# Fitting a minibinder to a bacterial nucleotidyltransferase

The surface our binder covers is a helix with neighbouring loops and strand, mixing greasy side chains with charged ones. It belongs to a predicted nucleotidyltransferase from bacteria. Every structure and outcome here is an in silico prediction, with nothing measured.

Target sequence: MVNDNNTLTENITRVIHAHAQVDAIYLYGSRAKQTAHAHSDWDIAVVFSHFEPDVKARLLRPQMLEAALERELKLYNQITVIDLEAAPVLLQYSILMSAVKWFDRNVPHVRRVEQSILSKWEKDYERYCL

Starting binder, 68 residues: RRRRRRRRRRVLFEFLDLLDVVENEPLERAIAAFDRFVERAGPESLGGYSVDSLRALFLEQHEKHAAQ

This is the structural model for those sequences.
């Protein structure tokens, strides 16, 4: 019988997979850095598997996962879900450096996303800091 | 924080509303409205989206409507 943090991680991952096709799931923020309290936010970034051609639907995908997680796990006002590919570059880089990767389908798309983030960070650093 | 999440959700819905408000405007006026939206919301308050990502979404939607 499991009643620990691993069970909650498994439940979050299961709910995400029930509502979207994703290639990767990252936990970031205070819980990934082990500075969290019992009521700290769950900060989650995802890589969606497929392009959504409808702009409004594409924009709403992270919020839909957020709502589903809050409803099914009763974590109201404690969940943030973002689209990693659409996030600001500083946040993207921070996530790659500090996140706990909860799920990785280990497909080329995930590697391309992560490499793109590192490349953008390197160019920005060289341009403004060197 | 609960206040930060409420603001993020509000900004998202304001952006969705902006897409509808500008759908029949000439591109130049639509872009000006987008720039005002970003200035009002602040680039740090765009719901986990970069300004560039939102701009790309905005232009894609405006172009698709103009083509119809």
């Amino acid at each position: 019988m499991v009643n620990d943090n691993n069970t909650l991680t498994e439940n979050i991952t299961r709910v995400i997979h029930a509502h979207a096709q994703v290639d990767a799931i990252y936990l970031y923020g205070s819980r990934a850095k082990q500075t969290a309290h019992a009521h700290s936010d769950w900060d989650i970034a995802v890589v969606f598997s497929h392009f959504e051609p409808d702009v409004k639907a594409r924009l709403l995908r992270p919020q839909m996962l957020e709502a589903a997680l809050e409803r099914e796990l009763k974590l109201y006002n404690q969940i943030t879900v973002i689209d990693l590919e659409a996030a600001p570059v500083l946040l993207q880089y921070s996530i790659l450096m500090s996140a706990v990767k909860w799920f990785d389908r280990n497909v080329p798309h995930v590697r391309r996303v992560e490499q793109s983030i590192l490349s953008k960070w390197e160019k920005d650093y060289e341009r403004y800091c060197l | 924080r609960r206040r930060r999440r409420r603001r993020r959700r509000r900004v998202l819905f304001e952006f969705l509303d902006l897409l509808d408000v500008v759908e029949n405007e000439p591109l130049e006026r639509a872009i000006a409205a987008f720039d005002r939206f970003v200035e009002r919301a602040g680039p740090e308050s765009l719901g986990g989206y970069s300004v560039d990502s939102l701009r790309a979404l905005f232009l894609e939607q405006h172009e698709k409507h103009a083509a119809q």

The binder presents its first helix, its third helix and a loop leading into the third. Each candidate is built from the current lead and compared with it, beginning with the starting design.

## The loop and helix 1

Problem: Binder Y49 hydrogen-bonds to the backbone of target L59 and rests against L59 and A86. Binder S50 pairs backbones with target A86 and touches P88. Do Y49F and S50L tighten or loosen the modelled complex?

Solution: They loosen it greatly. L50 still touches target P88, but both hydrogen bonds vanish and F49 has no stable contact. Losing the tyrosine hydroxyl may unseat the loop, though S50L could share the blame.

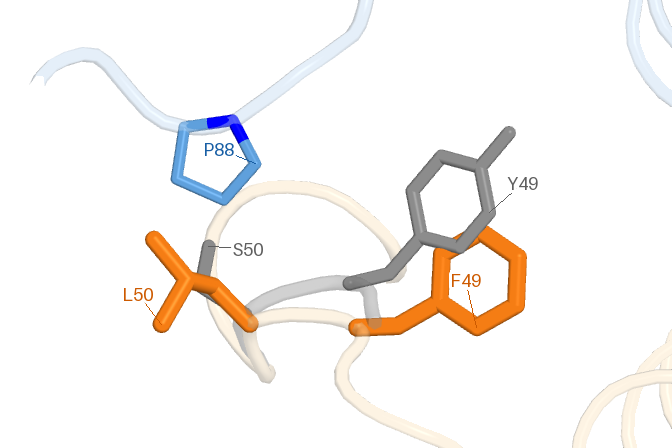
Y49F and S50L near target P88, with the old binder overlaid on the new pose, old side chains gray, new ones orange and target residues blue. Only one of the repeated predictions is pictured each time, with dashes for its possible hydrogen bonds; the text follows the consensus of the predictions, so the two can differ.

Problem: Binder R1 grazes target D41, while binder L16 lies against target K56, L59 and L60. Do R1T and L16P enhance predicted binding?

Solution: No, it drops sharply, and no reliable pose emerges. Proline lacks the backbone NH that a helix needs, so it probably disrupts helix 1.

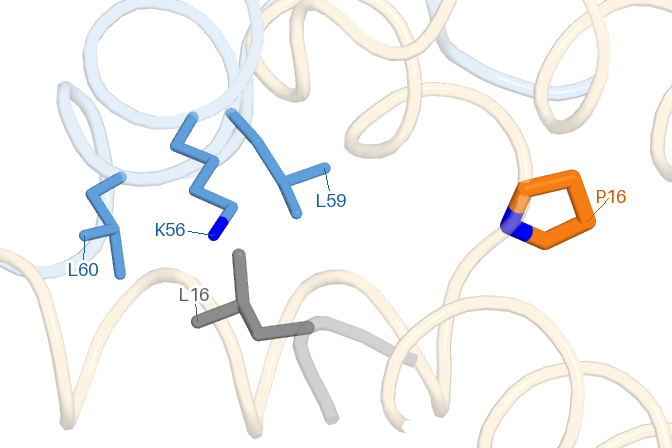
L16P, laid onto the earlier design's pose, beside target K56, L59 and L60.

Problem: Binder L12 touches target L59, and binder N24 has no lasting partner. Do L12I and N24D weaken the predicted hold?

Solution: No, the modelled hold becomes firmer, and this candidate becomes the current lead. I12 reaches target Q63 as well as L59, and binder R1 settles against target D41. Isoleucine's shape may fit better here, although D24, still without a partner, could help indirectly.

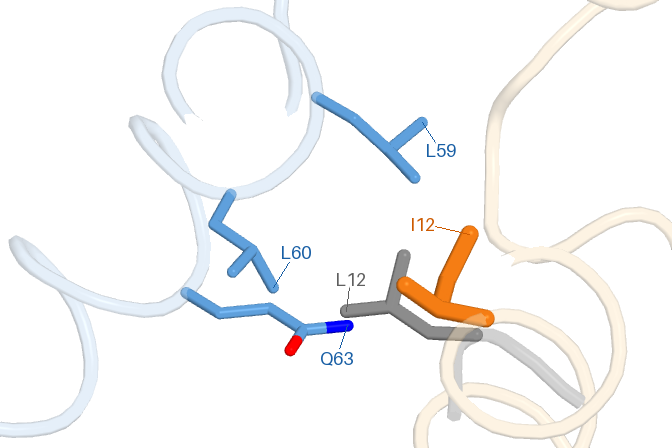
L12I with target L59, L60 and Q63.

## Helix 1 and the arginine tail

Problem: Binder R2 brushes target N77, and binder L16 covers target K56, L59 and L60. Do R2A and L16F tighten or loosen the computed complex?

Solution: They loosen it considerably. A2 makes no lasting contact, F16 keeps leucine's partners, and binder I12 loses target Q63. These small shifts hardly explain so large a drop.

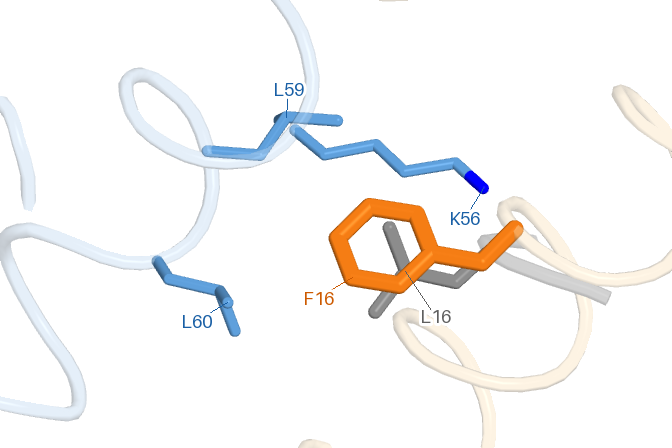
L16F with target K56, L59 and L60.

Problem: Binder R1 leans on target D41. Does R1S, paired with L16F at the same target patch, enhance predicted binding?

Solution: No, it reduces it. S1 makes a backbone hydrogen bond with target D41 and F16 keeps the same neighbours, but binder I12 again loses target Q63. The larger ring may nudge helix 1 in this setting.

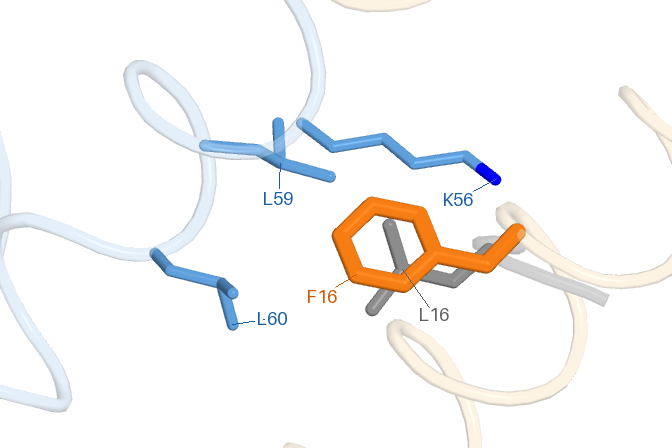
L16F beside target K56, L59 and L60.

Problem: Binder I12 touches target L59 and Q63, one turn from binder L16 on target K56, L59 and L60. Do I12L and L16F weaken the predicted hold?

Solution: Yes, the modelled hold is much reduced. F16 keeps those partners, but L12 reaches only target L59. Binder R5 trades its bonds to target D41 and N77 for a salt bridge with E70. Restoring leucine evidently fails to accommodate the ring.

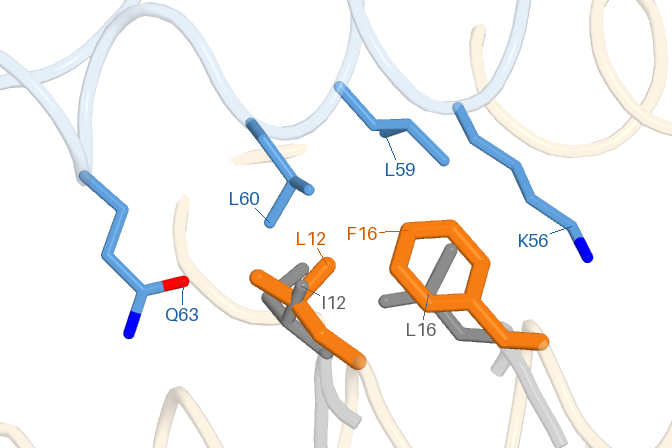
I12L and L16F with target K56, L59, L60 and Q63.

## The loop and helix 3

Problem: Binder G48 skims target I82, A86, A87 and P88, while binder Q61 rests on target V55. Do G48F and Q61L tighten or loosen the modelled complex?

Solution: They loosen it markedly. F48 meets target T80 and I82, and L61 stays on V55. Helix 1 gains some contacts but loses others, including binder L16 with target L59. Bulk in place of glycine may shift the whole binder.

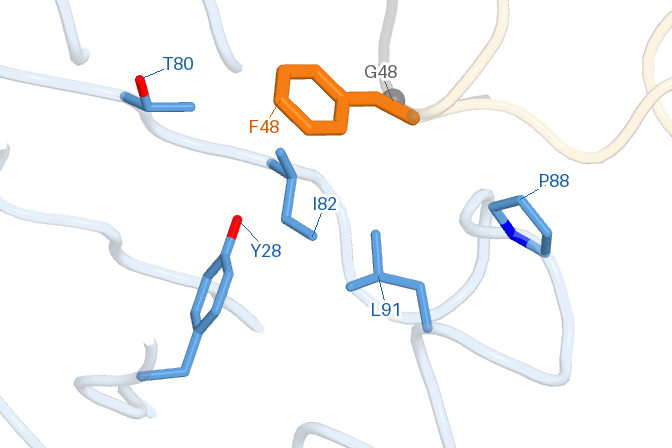
G48F among target Y28, T80, I82, P88 and L91.

Problem: Binder S50 bonds to target A86 and touches P88, while binder L57 sits against target V55 and R58. Do S50F and L57I enhance predicted binding?

Solution: No, it falls steeply, leaving no trustworthy pose. Phenylalanine may crowd the close backbone pairing, and isoleucine's branch may sit poorly in helix 3. Either could be responsible.

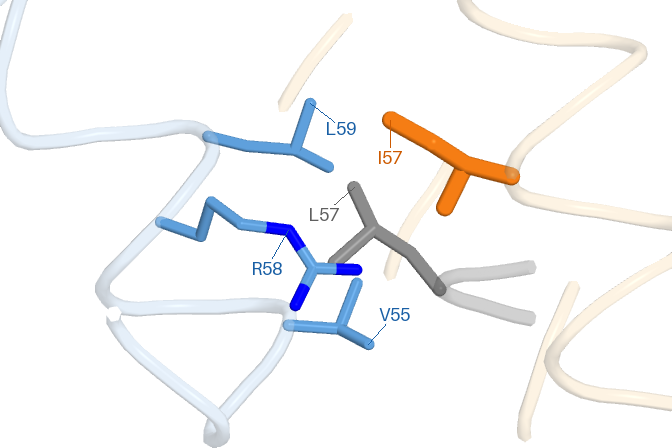
L57I with target V55, R58 and L59.

Problem: Binder R3 has no regular partner, whereas binder Y49 engages target L59 and A86. Do R3E and Y49Q weaken the predicted hold?

Solution: Yes, the computed hold is reduced, and E3 finds no partner either. Q49 touches target L59 but loses the hydrogen bond and the A86 contact, and binder S53 loses its bond to target A86. Glutamine, though polar, probably lacks tyrosine's reach and rigidity.

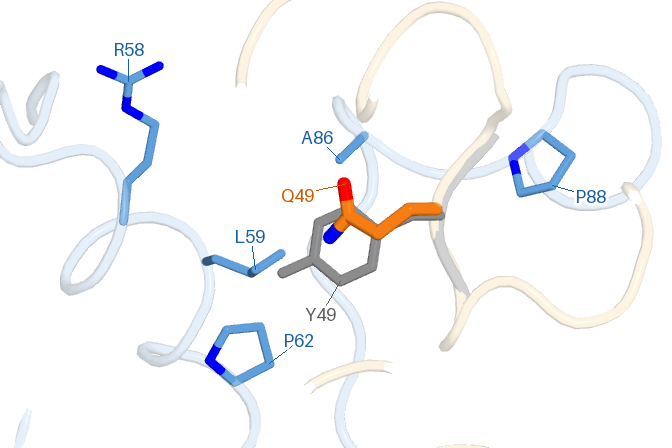
Y49Q with target R58, L59, P62, A86 and P88.

Problem: Binder E60 touches target V55 and forms a salt bridge with R58. Does E60Q, together with Y49M at the tyrosine spanning target L59 and A86, tighten or loosen the modelled complex?

Solution: The pair loosens it severely, and no convincing pose remains. Methionine has no hydroxyl and glutamine no charge, so two polar anchors are probably lost together.

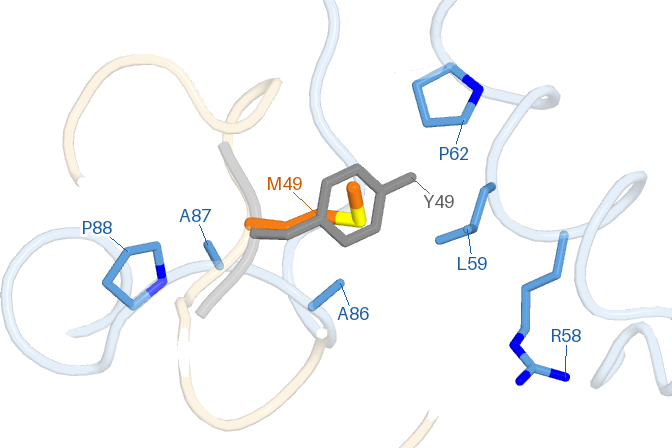
Y49M with target R58, L59, P62, A86 and P88.

Problem: Binder E60 and Q61 both touch target V55, with E60 also pairing with target R58. Do E60I and Q61V enhance predicted binding?

Solution: No, they reduce it drastically, and the binder cannot be placed with confidence. Greasy residues might seem to suit V55, but these remove the salt bridge, and their branching next to the backbone may strain helix 3.

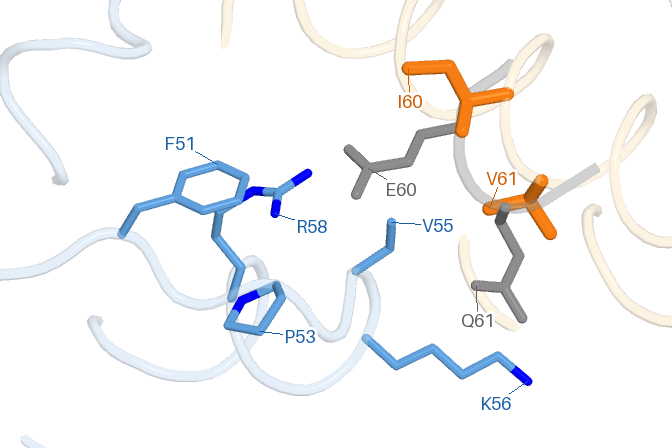
E60I and Q61V with target F51, P53, V55, K56 and R58.

## Around the target's central helix

Problem: Binder I12 meets target L59 and Q63, and binder Q61 meets target V55. Do I12V and Q61E weaken the predicted hold?

Solution: Yes, the modelled hold is far weaker. Both new residues keep the old partners, while elsewhere binder F13 gains target L60 and binder L19 loses target K56. The contacts offer no clear explanation, though valine fills less space and glutamate brings charge to a nonpolar spot.

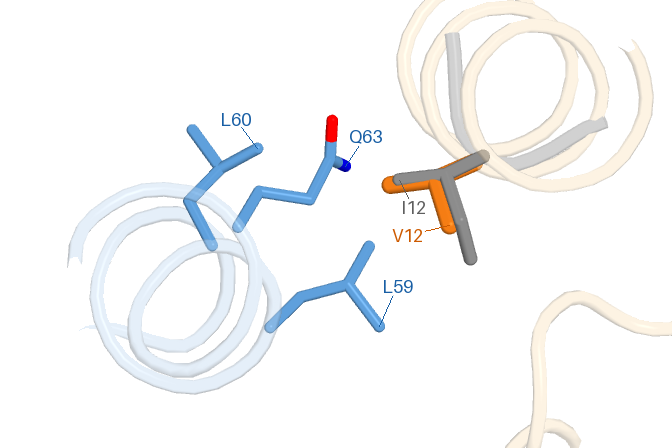
I12V with target L59, L60 and Q63.

Problem: Binder R8 rests on target T80, and binder I12 on target L59 and Q63. Do R8K and I12W tighten or loosen the computed complex?

Solution: They loosen it, even though K8 gains a salt bridge with target E66 and W12 keeps isoleucine's partners. Tryptophan may be too bulky, or the T80 contact may be missed.

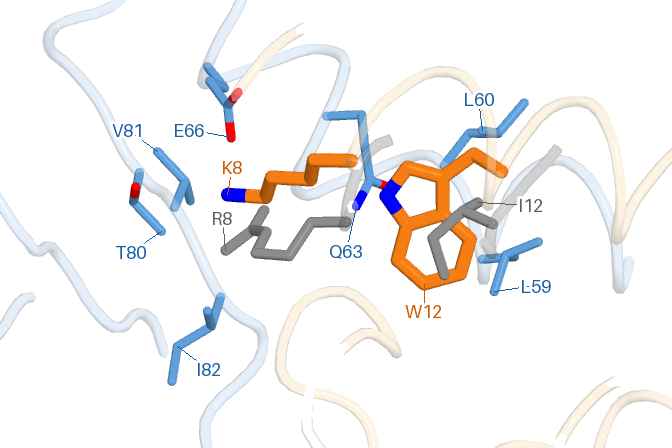
R8K and I12W with target L59, L60, Q63, E66, T80 and I82.

Problem: Binder L16 covers target K56, L59 and L60, and binder L57 lies against target V55 and R58. Do L16F and L57A enhance predicted binding?

Solution: Yes, they enhance it, and this candidate becomes the current lead. F16 keeps the same partners, while A57 only grazes the target. Binder R9, F13 and L54 now reach target Q63, L60 and L59 respectively, as binder R1 and I12 lose their contacts.

The earlier L16F candidates all kept L57, so shrinking it may let the binder settle in a way that suits the ring. Neither substitution is tested alone, so the credit belongs to the pair.

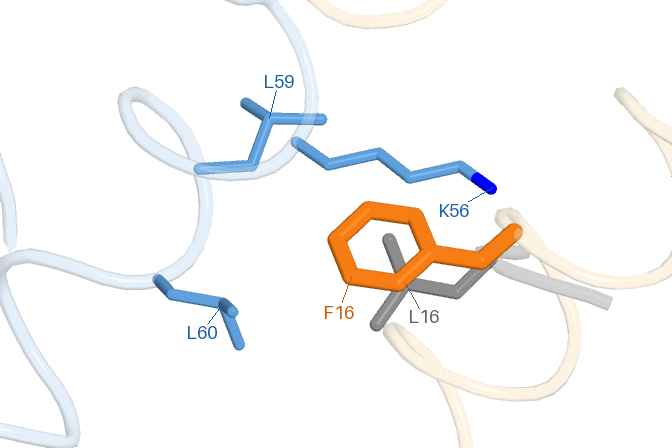
L16F against target K56, L59 and L60.

Problem: Binder F13 touches target L60, and binder L19 only brushes target K56. Do F13Y and L19I weaken the predicted hold?

Solution: No, the modelled hold is essentially unaffected, and the current lead stays. Y13 keeps its ring on target L60, while I19 makes no stable contact. The added hydroxyl and the lost glancing contact both seem to matter little.

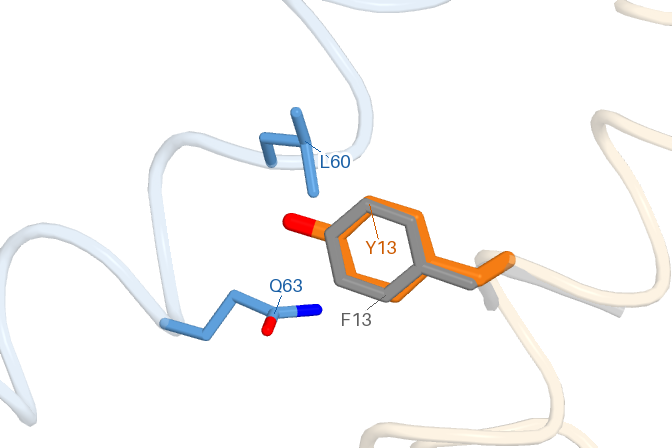
F13Y with target L60 and Q63.

Problem: Binder R4 has no lasting partner, and binder G48 skims target I82 and the A86 to P88 stretch. Do R4P and G48P tighten or loosen the modelled complex?

Solution: They loosen it. P4 touches nothing consistently, although P48 meets target I82, and binder I12 and L19 regain target L59 and K56 respectively. As with G48F, the loop may miss glycine's small size and flexibility.

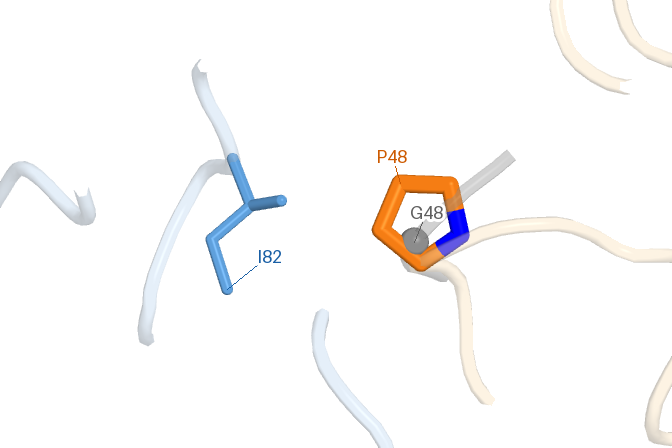
G48P beside target I82.

## What this target wants

The best design carries L12I, L16F, N24D and L57A. It has a confidently modelled interface and is predicted to bind far better than the start.

Final binder: RRRRRRRRRRVIFEFFDLLDVVEDEPLERAIAAFDRFVERAGPESLGGYSVDSLRAAFLEQHEKHAAQ

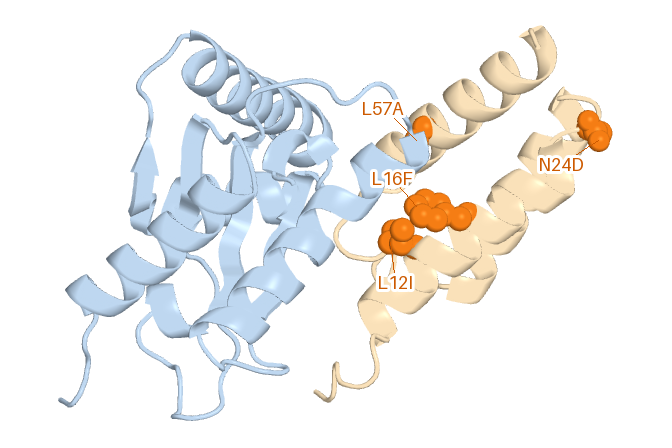
The whole final complex, with the target pale blue, the binder pale orange and side chains that differ from the start as orange spheres.

The predictions favor nonpolar cover for target L59 and L60, supplied by binder F13, F15, F16 and L54. Tyrosine appears acceptable at binder position 13, while phenylalanine at 16 is favored only alongside alanine at 57. Isoleucine fares best at 12, though it ends without a firm contact.

In the binder's loop, they favor glycine at 48, tyrosine at 49 to bond with the backbone of target L59, and a small serine at 50. Binder S50 and S53 both hydrogen-bond to target A86.

Around this core, the model pairs opposite charges: binder R9 with target E66 and E70, binder D20 with target K56, and binder E60 with target R58. Binder Q61 rests on target V55, and binder K64 bonds to the backbone of target P53.

The predictions argue against proline in helix 1, bulk at binder positions 48 and 50, and replacing Y49, E60 or Q61. Since substitutions always come in pairs here, each of these preferences remains an inference.